The target is a bacterial M67 family peptidase.

Target sequence: MLRMTRELYDELTAHARTAYPRECCGVLVGTASEVKVVERVVRTENRNTERAGDRYEISPADLNRIDKEARAEGLDVLGFYHSHPDHADRPSRFDRERGQPWYSYLIVSVRGGRVESARSWCFEEPDEPFAEEALEIA

Starting minibinder sequence: SEMSEEEKIEQEFRQSVKRLKNKKKRLHKVLKKLKGDSDRNRELRKQYKQFIAEIPDDLEDARRDFERKMREARQ

In silico complex, binder last:
């Protein structure tokens, strides 16, 4: 289960709306016990600006910096979010090929500049497909 | 009844250790998926190996923080 406040959800969906029609991405930071509780949303630059709809890339430098900042606060990188302009909130082929086990992948569908829906996805073992993860917004 | 300040500090430490042990396990699973000779996979393996290598320092930081808080609570 991935849990976040309404305020944090609004922050990441605002990023998705502002970036439309381009794909946006970022990092989810928080605490991981039995539940992943998001405490920060960190916007990142999408290095894959040549493709629309189903591809994103967060630079290794950005991930390393965000991991270091999270560690300094006793927090973890919990996963990532990205938007699918004019496509469903489901993992694309690119997402499935590049997905890492355990991390949450929050996919935000944006259609015509408005957030249509969002779903979270994860898998536990390296050879498993993505499964939908419960998303709780409070 | 409520936990004492020392019991709270001890619980925080146990939770930090458990978090870091679980992080080590999941990072090894990430490395298992990053097999192959692509430049991307080699770069990511290097990065995640570095994250794993930093865990002993994080454990030591947690231990020092625990000791400091216990000392302060006992004053």
């Amino acid at each position: 289960m991935l849990r976040m406040t309404r305020e944090l959800y609004d922050e990441l969906t605002a990023h998705a709306r502002t970036a439309y029609p381009r794909e946006c991405c970022g990092v989810l930071v928080g605490t991981a016990s039995e539940v992943k509780v998001v405490e920060r949303v960190v916007r990142t630059e999408n290095r894959n600006t040549e493709r629309a709809g189903d591809r994103y890339e967060i630079s290794p430098a950005d991930l390393n910096r965000i991991d270091k900042e999270a560690r300094a606060e006793g927090l973890d990188v919990l996963g990532f979010y990205h938007s699918h302009p004019d496509h469903a909130d489901r993992p694309s082929r690119f997402d499935r090929e590049r997905g890492q086990p355990w991390y949450s992948y929050l996919i935000v569908s944006v259609r015509g500049g408005r957030v249509e829906s969002a779903r979270s996805w994860c898998f536990e073992e390296p050879d498993e497909p993505f499964a939908e993860e419960a998303l709780e917004i409070a | 009844s409520e936990m004492s300040e020392e019991e709270k500090i001890e619980q925080e430490f146990r939770q930090s250790v458990k978090r870091l042990k679980n992080k080590k396990k999941r990072l090894h699973k990430v490395l298992k998926k990053l097999k192959g000779d692509s430049d991307r996979n080699r770069e990511l393996r290097k990065q995640y190996k570095q994250f794993i290598a930093e865990i002993p320092d994080d454990l030591e930081d947690a231990r020092r923080d625990f000791e400091r808080k216990m000392r302060e609570a006992r004053q």

Every structure and every change in binding described here is computed rather than measured.

## Design 1

In the starting binder, the first reference, R19 forms a salt bridge with target D76, while E54 and D58 pair with target R71. Do R19→K, E54→G and D58→N together improve predicted affinity?

No, it drops sharply, and the variant cannot be placed reliably on the target. Removing the acidic partners of R71 is a plausible cause, and glycine may weaken the second helix, but the effects cannot be separated.

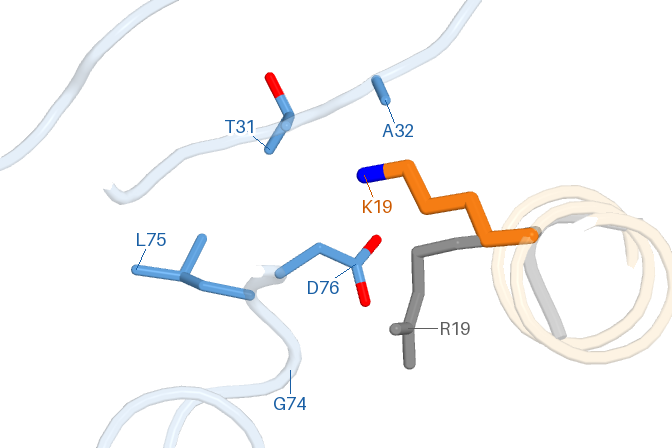
R19→K is overlaid on the earlier pose, with the old side chain gray, the new one orange and target residues, including G74 and D76, blue. Throughout, dashed lines are the polar contacts of just the one model drawn; the text counts only contacts that most of the models share.

## Design 2

Binder K33 hydrogen-bonds to the backbone of target G99 and rests against P101, F123 and P126. Would K33→M be worth keeping?

No, predicted binding declines. Methionine preserves the packing but cannot donate the hydrogen bond, which probably matters more than a new bond from binder K29 to the target's E124 backbone.

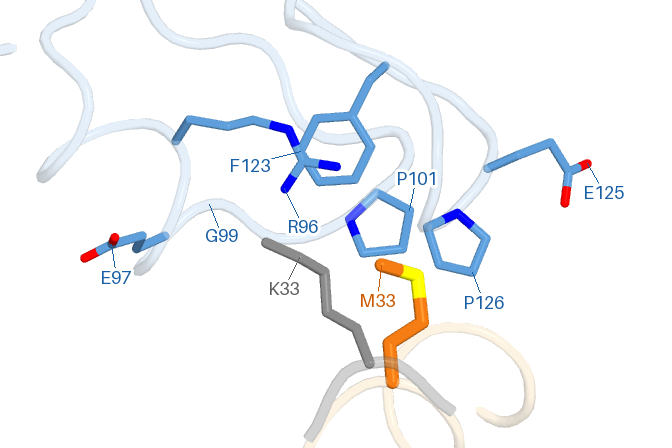
K33→M is shown with target G99, P101, F123 and P126.

## Design 3

Binder R26 pairs with target D76 and lies against W102. Does R26→M help or hurt binding?

It hurts badly in the prediction. The binder adopts a different pose, with M26 against target Q100, suggesting that arginine's charge and reach help position the first helix.

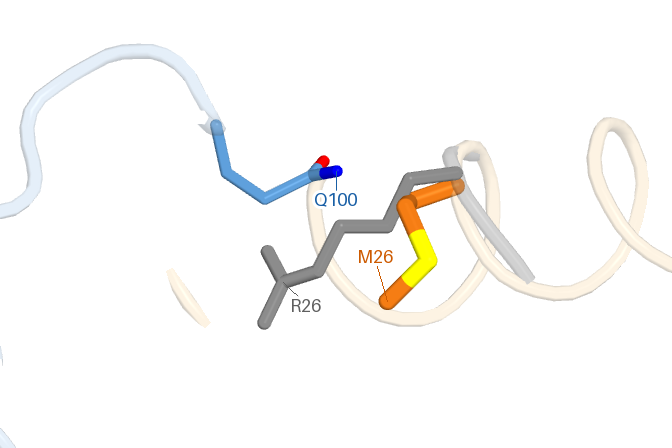
R26→M appears beside target Q100, with the old binder overlaid on the new pose.

## Design 4

Binder K23 forms salt bridges with target D67 and D76, close to the positive R71. Can you tell whether K23→D improves affinity?

Predicted affinity falls steeply, and no dependable pose emerges. An acid facing the target's acids would probably turn attraction into repulsion.

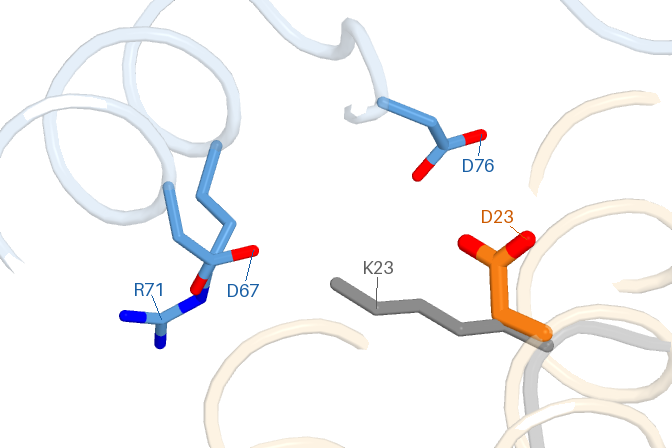
K23→D is overlaid on the earlier pose near target D67, R71 and D76.

## Design 5

Binder Q47, on the second helix, touches target P60 and hydrogen-bonds to its backbone. If Q47→V were adopted, would it be worth keeping?

Yes, predicted binding improves, and this design becomes the reference. Valine gives up the hydrogen bond but fits against target P60, L63 and N64. A compact nonpolar side chain seems to suit this helical surface.

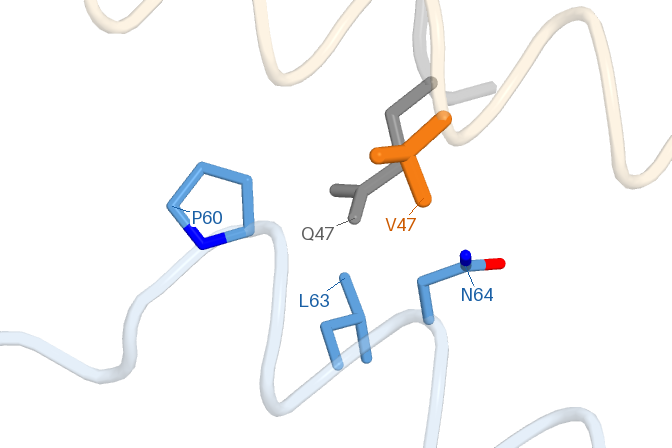
Q47→V is shown with target P60, L63 and N64.

## Design 6

Binder K23 pairs with target D67 and D76, binder K33 bonds to the target backbone at R96 and G99, and binder R40 pairs with target E57. Do K23→E, K33→H and R40→K help or hurt?

They hurt modelled binding greatly. E23 pairs with target R71 but sits near D67 and D76, while the bonds to target R96 and E57 disappear. Repulsion at position 23 would fit Design 4, though any of the substitutions may contribute.

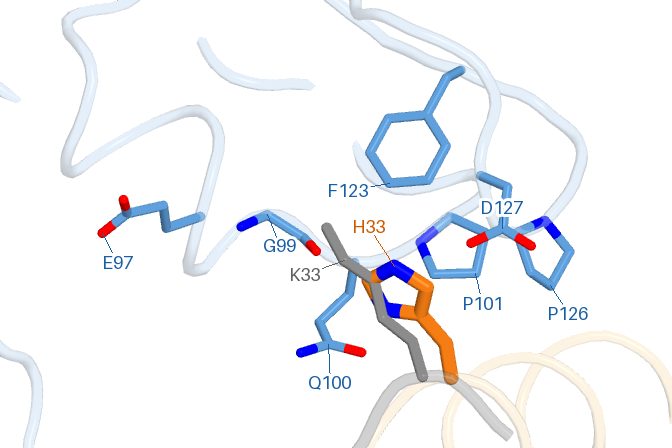
K33→H is shown with target G99, P101, F123 and P126.

## Design 7

Binder E43 touches target P60, and binder E54 and D58 pair with target R71. Do E43→A, E54→K and D58→N improve affinity?

No, computed affinity drops. A43 still touches P60, but K54 has no lasting partner and N58 only grazes R71. As in Design 1, losing the acids around that arginine is a likely cost.

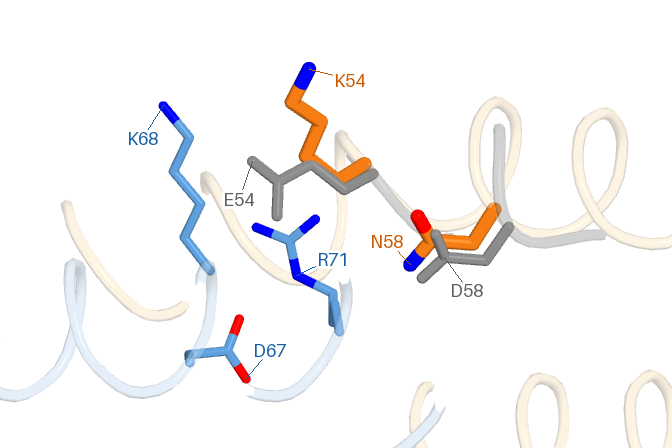
E54→K and D58→N are shown with target D67, K68 and R71.

## Design 8

Binder R26 lies against target W102, binder K33 bonds to the target backbone, and binder Y48 contacts target L63 and Y103. Would R26→Y, K33→Y and Y48→E be worth adopting?

No, predicted binding declines. Y26 still meets W102, but Y33 loses the backbone bonds, and E48 trades its packing for a hydrogen bond to Y103. Binder K29 also loses its salt bridge with target E125. Any of these losses could matter.

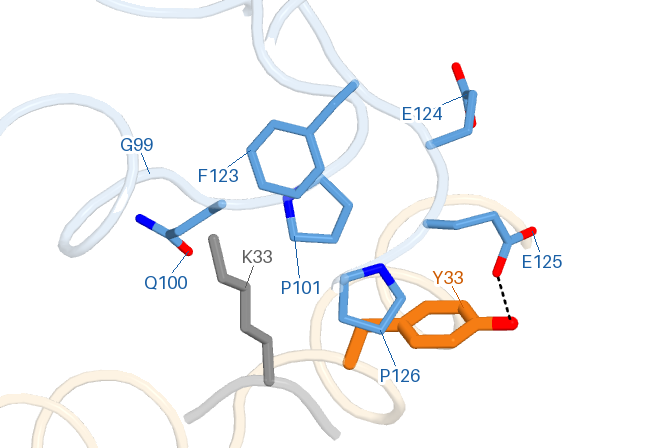
K33→Y is shown with target G99, P101 and P126.

## Design 9

Binder F51 lies across target L63, N64 and D67. Does F51→Y help or hurt?

It hurts predicted binding. Tyrosine retains only the contact with D67, so accommodating its hydroxyl may draw the ring away from L63 and N64.

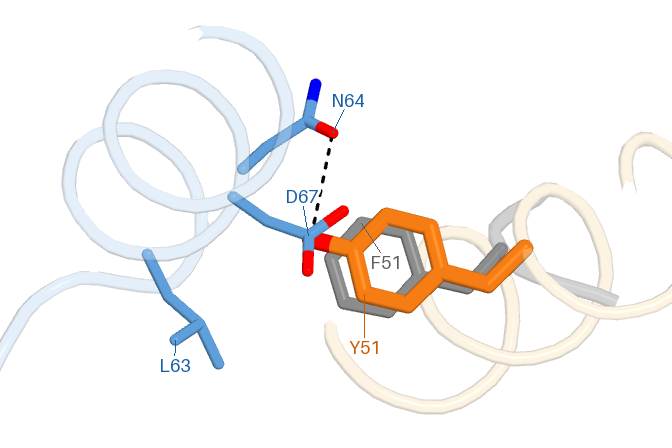
F51→Y is shown with target L63, N64 and D67.

## Design 10

Binder K29 and R40 pair with target E125 and E57 respectively, while binder Q50 skims target N64 and K68. Do K29→A, R40→T and Q50→G improve affinity?

No, predicted affinity is about steady, and the reference stays. A29 touches target P101 and P126, T40 hydrogen-bonds to target D54 and contacts Y56, and G50 has no regular partner. The new contacts may offset the lost salt bridges.

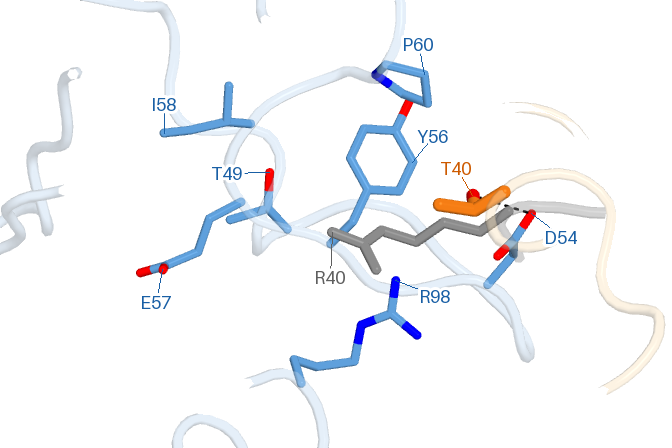
R40→T is shown with target D54, Y56, E57 and R98.

## Design 11

Binder K33 bonds to the target backbone, binder R40 contacts target E57 and R98, and binder L44 rests on target P60. Would K33→W, R40→H and L44→V be worth keeping?

No, modelled binding weakens. H40 hydrogen-bonds to E57 and R98, but W33 offers only packing, and the shorter V44 scarcely reaches P60. The losses appear to outweigh the gains.

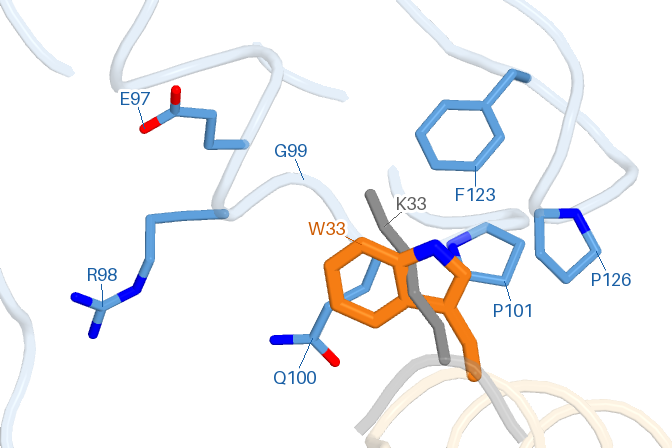
K33→W is shown with target G99, P101 and P126.

## Design 12

In the reference carrying V47, binder K33 bonds to the backbone of target R96 and G99. Does K33→M help or hurt here?

It hurts predicted binding again. Methionine keeps target P101, F123 and P126 within reach but loses the backbone bonds, and binder K29 and V30 shed some packing. This again points to a role for lysine's amino group.

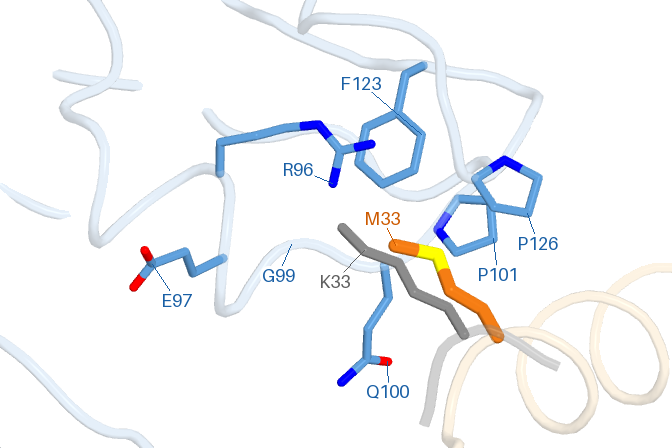
K33→M is shown with target R96, G99, P101 and F123.

## Design 13

Binder K29 pairs with target E125 and touches P126. Does K29→R improve affinity?

No, computed affinity hardly moves, so K29 stays. Arginine still touches E125 and P126, but its salt bridge shifts to target E124, whose backbone it also bonds. The arrangements seem roughly equivalent.

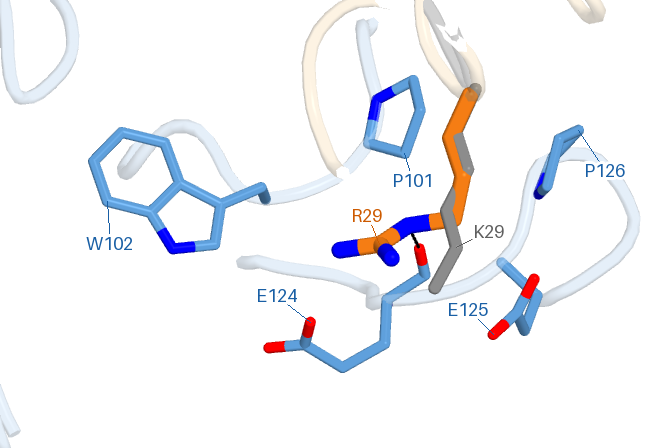
K29→R is shown with target E124, E125 and P126.

## Design 14

Binder R19 pairs with target D76, binder R40 pairs with target E57 near the positive R98, and binder N41 has no stable contact. Would R19→T, R40→Y and N41→D be worth adopting?

Yes, predicted binding improves, and all three enter the reference. Y40 lies against target E57, P60 and R98 and hydrogen-bonds to the I58 backbone, while D41 forms a salt bridge with R98. T19 only brushes target A32, but binder R26 now pairs with D76. Replacing repulsion with attraction at R98 is a plausible explanation, though no substitution is tested alone.

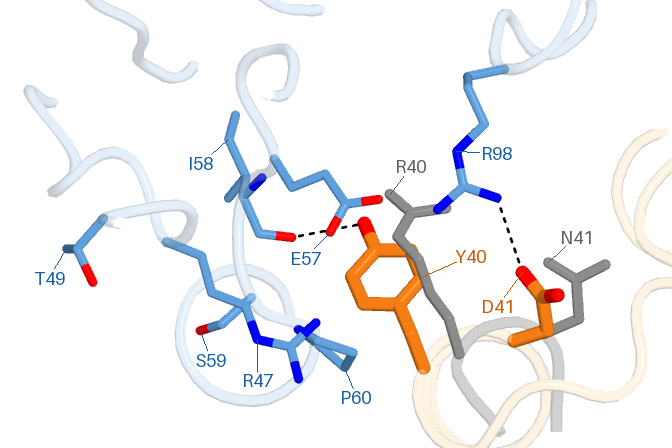
R40→Y and N41→D are shown with target E57, I58, P60 and R98.

## Design 15

Binder K18 grazes target E34, binder K29 pairs with target E125, and binder K33 bonds to the target backbone. Do K18→E, K29→H and K33→E help or hurt?

They hurt predicted binding severely. E18 has no lasting contact, H29 bonds to the target's E124 backbone but loses the salt bridge, and E33 touches only target P126. Glutamate cannot donate to backbone carbonyls, which probably explains part of the fall.

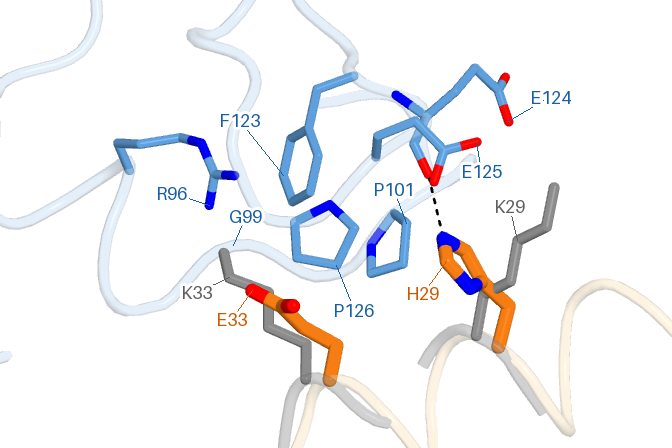
K33→E and K29→H are shown with target R96, G99, E124 and P126.

## Design 16

Binder I9, on the first helix, makes no sustained contact with the target. Does I9→V improve affinity?

No, predicted affinity is essentially unchanged, and I9 stays. Valine finds no partner either, so this conservative change probably leaves the interface undisturbed.

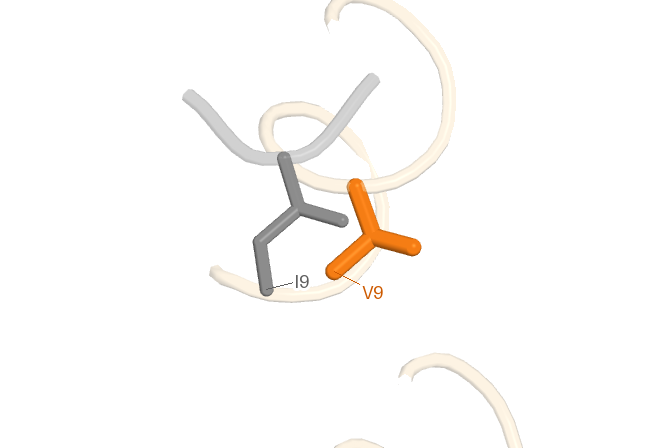
I9→V is shown with no target residue near enough to draw.

## Design 17

In the current reference, binder F51 still covers target L63, N64 and D67. Would F51→Y be worth keeping in this setting?

No, modelled binding declines. Tyrosine hydrogen-bonds to N64 and D67, but its packing against L63 and N64 is gone, and binder V47 also loses L63. Close nonpolar contact appears more valuable here than added polar bonds.

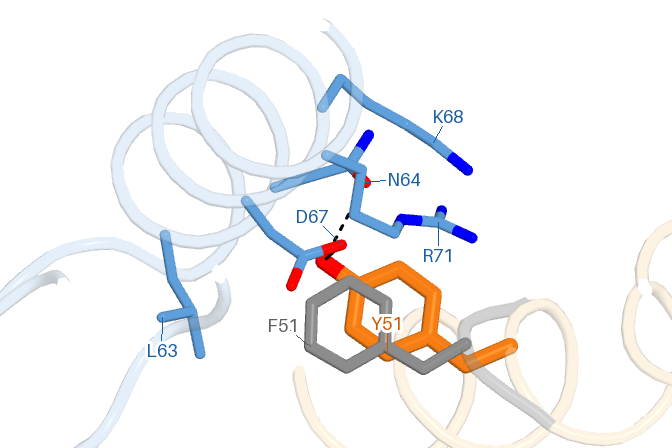
F51→Y is shown with target L63, N64, D67 and K68.

## Design 18

Binder K23 pairs with target D76, binder L44 touches target P60, and binder F51 covers target L63, N64 and D67. Do K23→Q, L44→M and F51→G help or hurt?

They hurt computed binding. Q23 hydrogen-bonds to D76, M44 reaches L63 as well as P60, and the G51 backbone bonds to target R71. These contacts probably cannot replace the salt bridge and the aromatic ring.

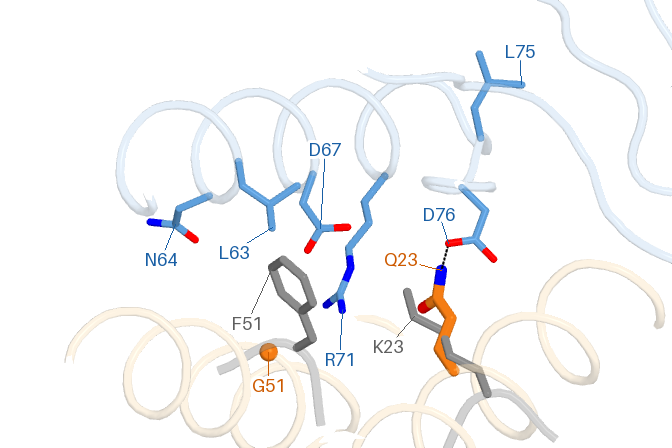
K23→Q and F51→G are shown with target L63, D67, R71 and D76.

## Design 19

Binder L27 makes glancing contact with target Y103. Does L27→V improve affinity?

No, predicted affinity drops. Valine loses that contact, and binder K23 switches from target D76 to D67. These modest shifts do not clearly explain the result.

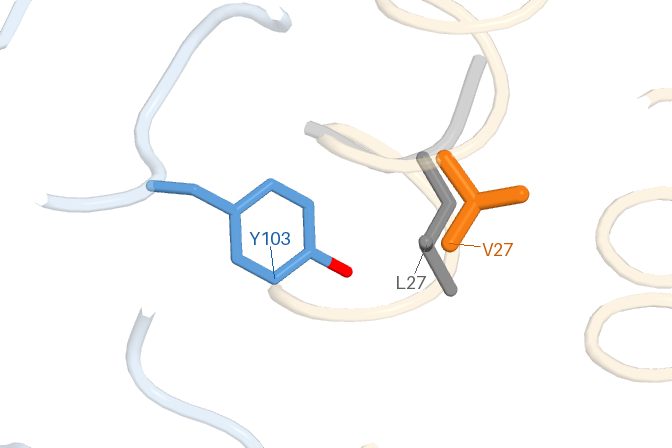
L27→V is shown with target Y103.

## What the predictions favor

Design 14 is predicted to bind best overall, carrying R19→T, R40→Y, N41→D and Q47→V.

Final binder sequence: SEMSEEEKIEQEFRQSVKTLKNKKKRLHKVLKKLKGDSDYDRELRKVYKQFIAEIPDDLEDARRDFERKMREARQ

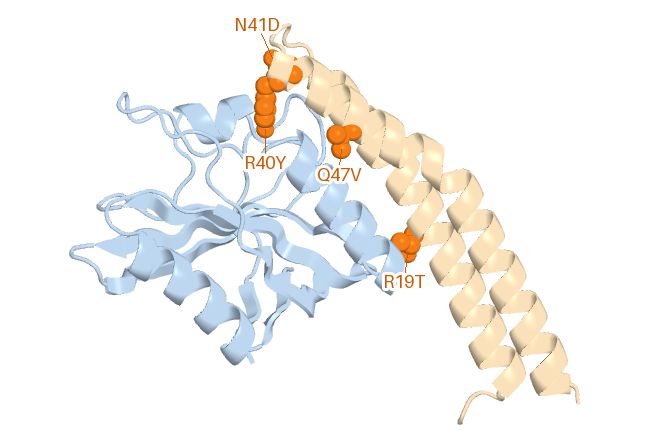
The final complex shows the target in pale blue and the binder in pale orange, with side chains that differ from the start as orange spheres.

On the binder's first helix, the predictions favor positive side chains: K23 and R26 facing target D76, and K33 donating hydrogen bonds to the target backbone at R96 and G99. Binder V30 packs beside target P101 and Y103, though it is never varied. Position 29 accepts lysine or arginine, and position 19 can do without its charge in the final combination.

On the second helix, they favor nonpolar contact with target P60, L63 and N64, supplied by a compact V47 and an aromatic F51 alongside L44 and Y48. Acids flank this patch, with binder E54 and D58 facing target R71, and binder D41, introduced together with Y40, facing target R98.

They disfavor acids at binder position 23, methionine at 26 or 33, valine at 27 and tyrosine at 51. Combinations that replace K33 or remove the acids at 54 and 58 are also predicted to bind less well.